# Designing a minibinder against a Gcp-like domain

The target is a Gcp-like domain-containing protein from Candidatus Saccharibacteria, and the sequence shown may be just one domain of it. The site is a mostly helical surface bordered by loops, facing a 90-residue minibinder with three helices.

Target: MIVLWNSAEMTVQLTLIDGDKRTDYEWVAERNLARDMLAYLRDRLAENEASFADISGIGVFRGPGSFTGLRIGLAVLNTIAHEQRIPIVGVTGDAWREECLARLQNGRNDEIVLPEYGAEARITKPRK

Starting design: SEEEEFLEIMEENIEEFEEEVEKLEESVEDQPDLRLAKMILYVLKEELKAMKEFLENPELRKSLEEFFEYVDEAYIEAQKNKEEAYEKMQ

Co-folded model of the target and the binder:
């Protein structure tokens, strides 16, 4: 099963891919993301008759977006990827789900995904 | 500042998660994800520590970008060390 995750905004987007089956979830996590994310993901996997052990790849929208949402989401997902020995990829852009799937299908593993912080920090590094 | 605001938000989130992990740890019921939860908590606490260290040192405080870079470096190191930290907590 492939997990596609975006917590860059207050509404979390989760997509589960199981072969040719796609299931989409939205969750308004607000201030409860850190407390509830691990259980939320476990429960959504269980609704699809899966556990963390059944994850074969993780795709994440890495930003730009909410600092808190990105860091909490990535802390959870990078830790799962490392402990379960599964590939993780991080992308930006509107077509992030399709890009994540393509990269995972090509055997890519970013190992540790970091947040993308913002356009001003990304485009031209300020001279100090 | 924005950095101080982020620190406060992250600290609140991490404290709430830590309380949930403590409840799971004290439960007699099977807690299949406790190991993952404790490793995630370690990583988040190391990020928080790095945020505090950055803000408490005037020589480090230069920009929001440098704040994030400092925290990212600590995060990468925490991801490398989380299994050892978990074993010491046992």
């Amino acid at each position: 099963m492939i997990v596609l995750w975006n917590s860059a905004e207050m509404t979390v987007q989760l997509t589960l891919i199981d072969g040719d089956k796609r299931t989409d979830y939205e969750w308004v996590a607000e201030r409860n993301l850190a407390r509830d994310m691990l259980a939320y993901l476990r429960d959504r996997l269980a609704e699809n008759e899966a556990s963390f052990a059944d994850i074969s790849g993780i795709g994440v929208f890495r930003g730009p977006g909410s600092f808190t949402g990105l860091r909490i989401g990535l802390a959870v997902l990078n830790t799962i990827a490392h402990e379960q020995r599964i590939p993780i990829v991080g992308v930006t852009g509107d077509a992030w789900r399709e890009e994540c799937l393509a990269r995972l299908q090509n055997g890519r593993n970013d190992e540790i995904v970091l947040p993308e912080y913002g356009a001003e920090a990304r485009i031209t590094k300020p001279r100090k | 500042s924005e950095e101080e605001e982020f620190l406060e938000i992250m600290e609140e989130n991490i404290e709430e998660f830590e309380e949930e992990v403590e409840k799971l740890e004290e439960s007699v019921e099977d807690q299949p994800d406790l190991r993952l939860a404790k490793m995630i908590l370690y990583v988040l606490k190391e990020e928080l520590k790095a945020m505090k260290e950055f803000l408490e040192n005037p020589e480090l405080r230069k920009s929001l970008e440098e704040f994030f870079e400092y925290v990212d470096e600590a995060y990468i190191e925490a991801q490398k060390n989380k299994e050892e930290a978990y074993e010491k907590m046992q």

All structures and binding changes here come from computation, and none are experimental observations. Each round makes substitutions in the best design so far and is compared with it.

## Round 1: L36Q + I40F

L36Q + I40F gives a much poorer predicted binder and is dropped. Both positions are on binder helix 2. L36 nestles against target F52, I80 and E83, whereas glutamine keeps only F52. At position 40, phenylalanine still touches target L38 and V76 but trades T79 for A75. On helix 1, binder I9 and M10 also lose contacts.

A polar amide and a bulky ring plausibly fit this largely hydrophobic patch badly, though their effects cannot be separated.

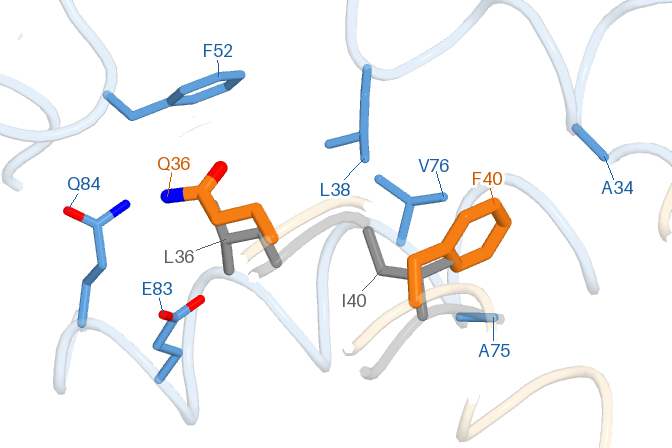
L36Q + I40F near target L38, F52, V76 and E83, with old side chains gray, new ones orange and target residues blue. Throughout, dashed lines are the polar contacts of just the one model drawn; the text counts only contacts that most of the models share.

## Round 2: E65Q + E69L

With E65Q + E69L, predicted binding is essentially unchanged. Neither helix 3 position touches the target consistently, before or after. A salt bridge appears elsewhere, between binder E12 and target R31, without evident benefit. The starting design stays.

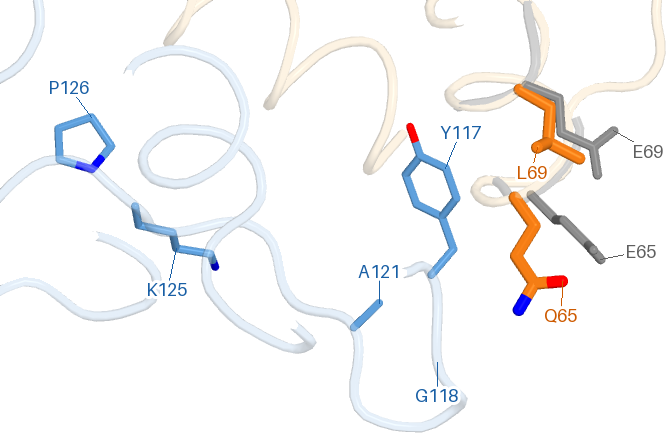
E65Q + E69L with target Y117, A121 and K125.

## Round 3: F68Y

The predicted effect of F68Y is positive, and this becomes the best design so far. The helix 3 ring lies against target F67 and Y117 in both versions, while binder Q79 gains packing and a hydrogen bond with target H82. Tyrosine preserves the aromatic surface and adds a hydroxyl, which may suit a spot beside a target loop, but its own contacts here do not explain the gain.

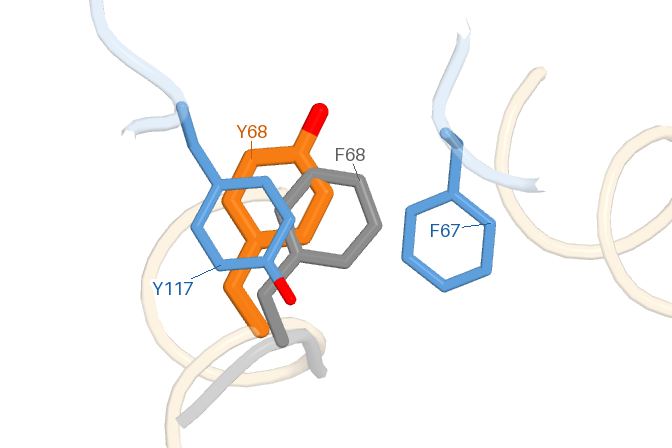
F68Y beside target F67 and Y117.

## Round 4: E56S

E56S is computed to be about neutral and is not kept. Neither glutamate nor serine at this helix 2 position makes lasting contact with the target, so there is probably little to gain or lose.

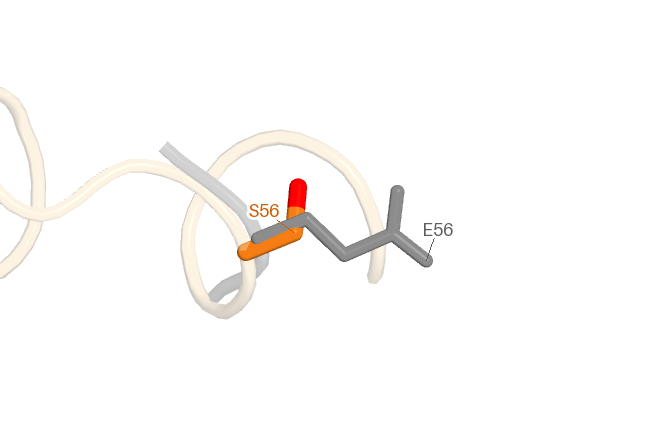
E56S, with no target residue near enough to draw.

## Round 5: I9E + V71R

I9E + V71R is computed to be strongly unfavorable, and both are discarded. On helix 1, glutamate keeps the isoleucine's contact with target T68 and adds a hydrogen bond to it. On helix 3, binder V71 rests against target R71. Its arginine replacement hydrogen-bonds to target Y117 but brings a positive charge close to target R71. Binder M10 and F67 both lose touch with target F67.

Charge repulsion and crowding at position 71 are plausible causes, although this pair alone cannot establish that.

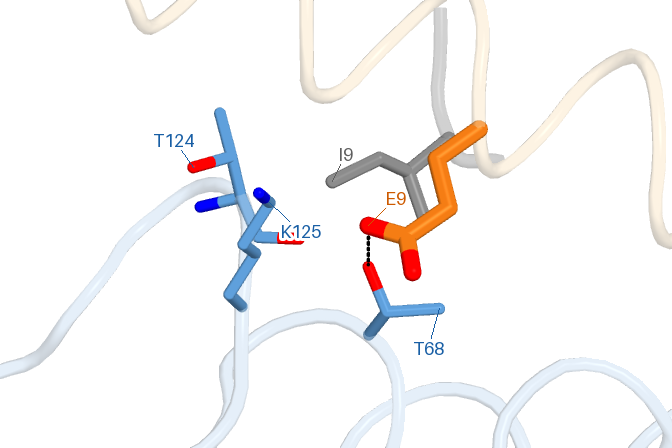
I9E with target T68, T124 and K125.

## Round 6: F17K + L36V

The F17K + L36V variant is expected to be a weaker binder and is set aside. Binder F17, on helix 1, covers target A34 and R35; lysine replaces that packing with a hydrogen bond to the A34 backbone. Valine at 36 retains target L38 and E83 but no longer reaches F52 or I80, and binder M10 loses target F67 and T68. Both substitutions remove hydrophobic surface, so either could be responsible.

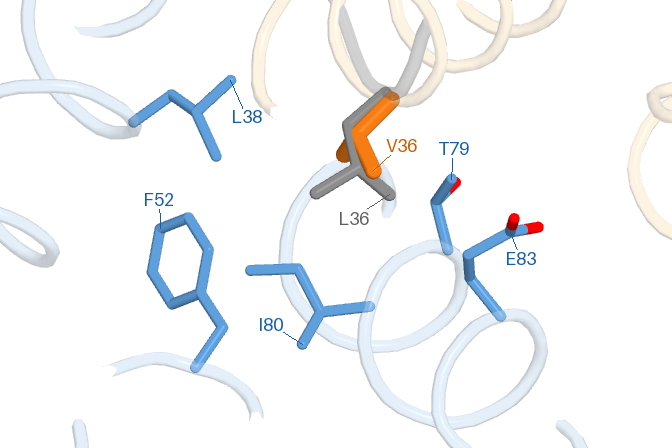
L36V among target L38, F52, I80 and E83.

## Round 7: D72N

D72N leaves predicted binding about the same, so aspartate stays. Its salt bridge from helix 3 to target R71 becomes a hydrogen bond, and contact with target L114 survives. A neutral polar partner appears sufficient here.

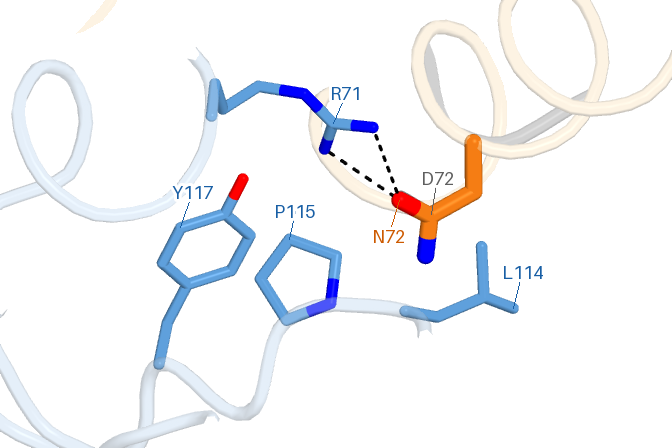
D72N with target R71, L114 and Y117.

## Round 8: R35K

For R35K, the predicted effect is negligible. Either side chain on binder helix 2 forms a salt bridge with target E83, suggesting that the two cations are interchangeable. Arginine is retained.

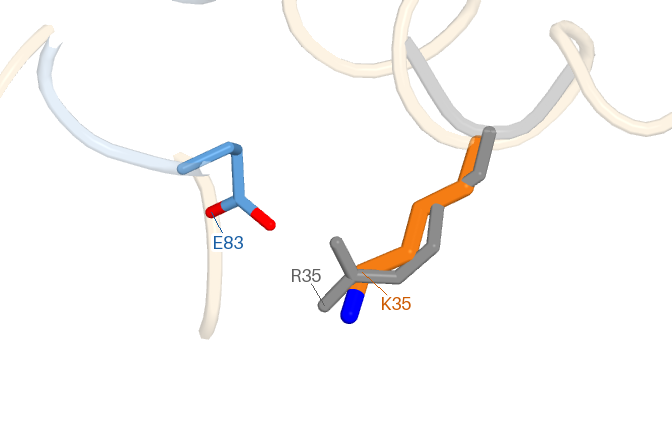
R35K opposite target E83.

## Round 9: E16A + Y75S

Predicted binding is improved by E16A + Y75S, and both join F68Y in the best design so far. On helix 1, E16 only grazes target R31, N32 and R35, while alanine settles against R35. On helix 3, Y75 contacts target A75, N78, I112 and L114, and hydrogen-bonds to N78 and the L74 backbone. Serine gives these up for a hydrogen bond to target R71.

Elsewhere, binder M10, I76 and Q79 pick up target R71, I112 and N78 respectively, though Q79 loses H82. Smaller side chains may let the helices seat differently, but neither substitution can take the credit alone.

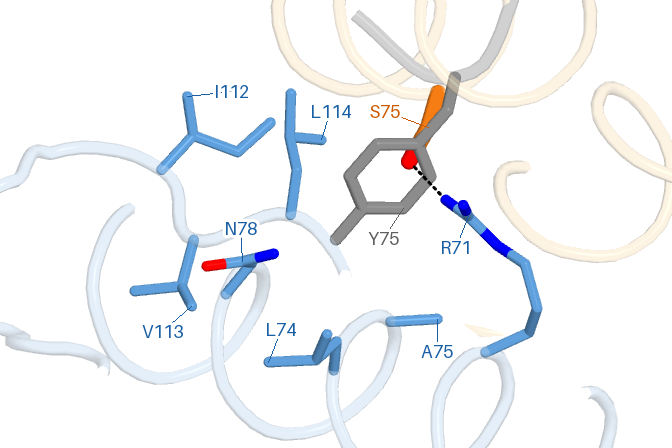
Y75S with target R71, L74, N78, I112 and L114.

## Round 10: F6Y + I9E

F6Y + I9E makes no appreciable difference to predicted binding and is not adopted. Both helix 1 positions lose target I123. Tyrosine still meets target F67, while glutamate loses K125 but hydrogen-bonds to T68. Since I9E is tolerated here, V71R is the likelier cause of the round 5 drop, although the surrounding design differs.

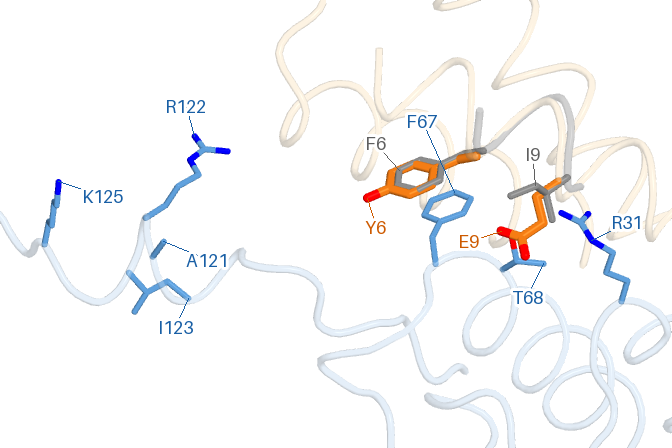
F6Y + I9E near target F67, T68, I123 and K125.

## Round 11: I9E + K82L

Combining I9E + K82L is computed to be roughly neutral, so neither is carried forward. Glutamate again exchanges target I123 for a hydrogen bond to T68, this time keeping K125. Binder K82, on helix 3, touches target T79, hydrogen-bonds to H82 and forms a salt bridge with E83; leucine merely leans on H82. Binder S75 also loses its bond to target R71, and I76 loses I112. These interactions seem dispensable, unless the substitutions offset each other.

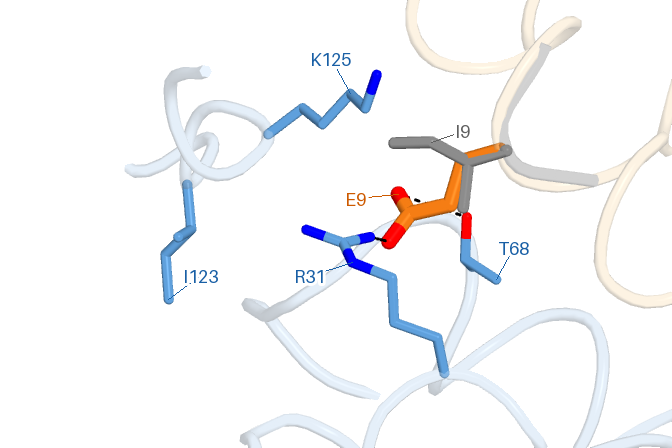
I9E with target R31, T68, I123 and K125.

## Round 12: F6Y + K82L

F6Y + K82L is neither a better nor a poorer predicted binder and is not kept. Tyrosine holds target F67 without I123, leucine touches only target H82, and the same S75 and I76 contacts disappear. With both K82L pairings neutral, the lysine's polar contacts probably add little, as often happens where water competes for charged groups.

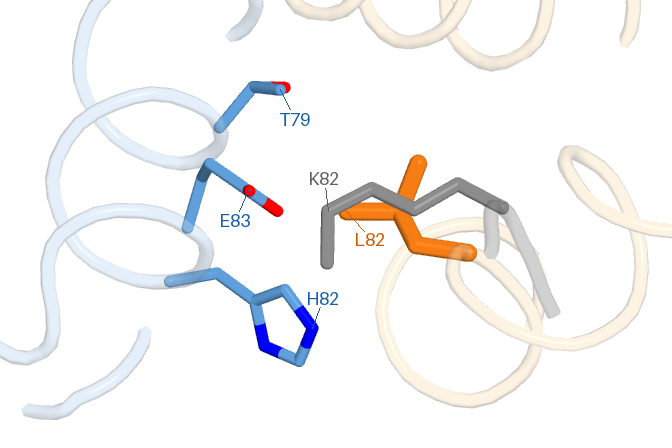
K82L beside target T79, H82 and E83.

## Round 13: F6Y + S75H

Predicted binding is effectively unchanged with F6Y + S75H, and the best design so far stands. Tyrosine behaves as before. Histidine gives up serine's hydrogen bond to target R71, instead touching A75 and hydrogen-bonding to N78, as the original Y75 does. Position 75 therefore seems able to accept a ring, which cautions against reading round 9 as simply "smaller is better."

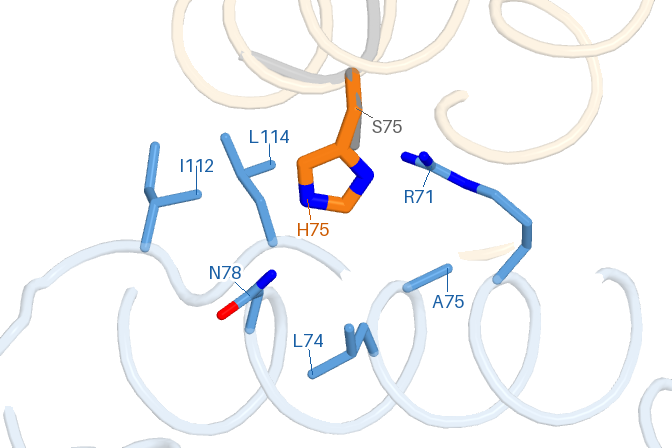
S75H with target R71, A75 and N78.

## Round 14: E5W + D33F

E5W + D33F has no clear predicted effect and is left out. On helix 1, tryptophan loses the glutamate's contact with target I123. In the binder loop, phenylalanine replaces D33's salt bridge to target R42 with packing against L38, A39, R42 and F52. The new hydrophobic contact may only compensate for what is lost.

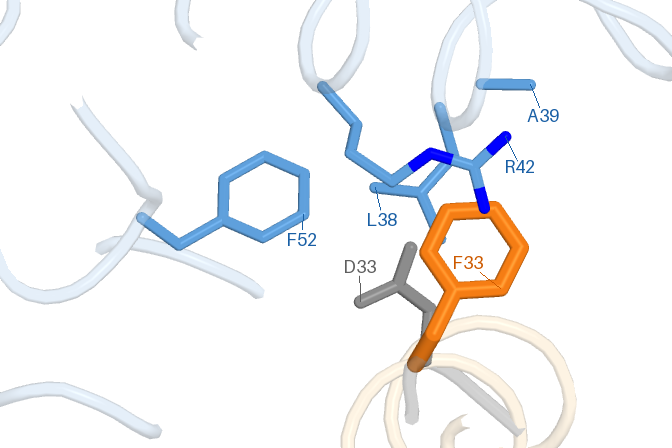
D33F against target L38, A39, R42 and F52.

## Round 15: Q79M

The Q79M variant is expected to bind about as well as the best design so far, which keeps glutamine. On helix 3, methionine retains target N78 and I112 and reaches H82, but swaps the hydrogen bond to T79 for packing. Binder I76 also loses target I112. This looks like an even trade.

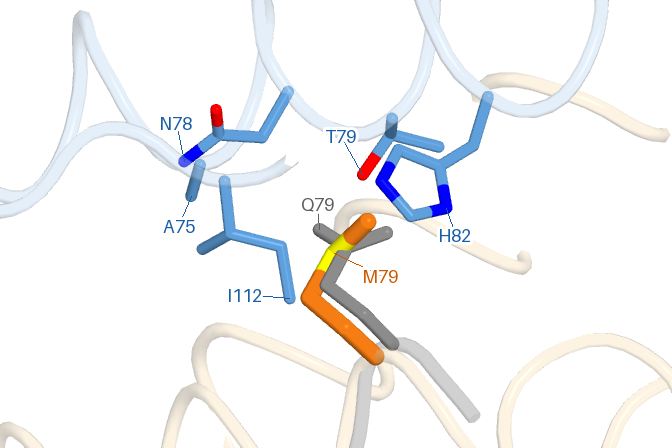
Q79M with target N78, T79, H82 and I112.

## Round 16: D30L

D30L leaves predicted binding much as it is and is not retained. This binder loop position has no persistent target contact with either residue. Binder S75 loses its hydrogen bond to target R71, again suggesting that this bond is not essential.

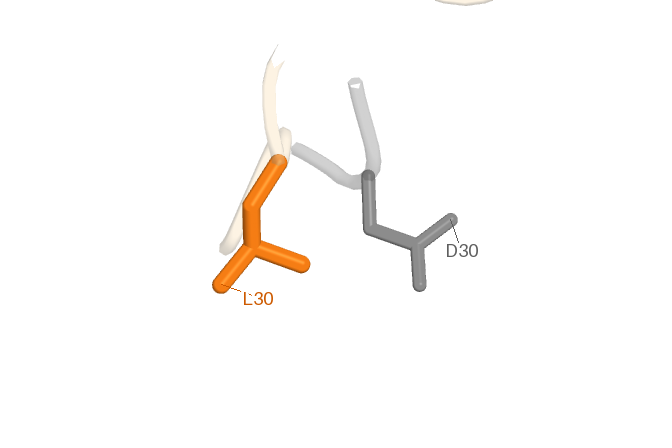
D30L, with no target residue within drawing range.

## The resulting design

The best design overall comes from round 9 and carries E16A + F68Y + Y75S. It is a far better predicted binder than the start, with a confidently modelled interface. In this model, binder Y68 also hydrogen-bonds to the backbone of target A121, a possible role for its hydroxyl.

Final design: SEEEEFLEIMEENIEAFEEEVEKLEESVEDQPDLRLAKMILYVLKEELKAMKEFLENPELRKSLEEFYEYVDEASIEAQKNKEEAYEKMQ

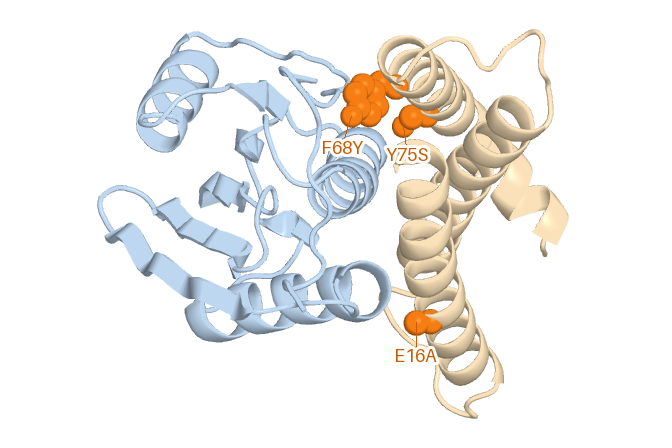
The final complex, with the target pale blue, the binder pale orange and side chains that differ from the start as orange spheres.

## What this target wants

The predictions favor a hydrophobic center: binder L36 and I40 against the target's L38, F52, V76 and I80 patch, and F17 over target A34 and R35. Binder M10, L44, M51 and F67 extend the nonpolar contact toward target F67 and I72, though they are never substituted.

At binder position 68, tyrosine is favored over phenylalanine, the only gain traced to a single substitution. Alanine at 16 and serine at 75 are favored as a pair. Around target R71, the models support a compact nonpolar residue at binder 71 and an acid or amide at 72. Either arginine or lysine at binder 35 suits target E83.

The predictions argue against placing a positive charge beside target R71, and against making the hydrophobic center more polar or reshaping it, though these warnings rest on paired substitutions. The changes tried at binder 5, 6, 9, 33, 79 and 82, or at positions away from the target, bring no predicted gain.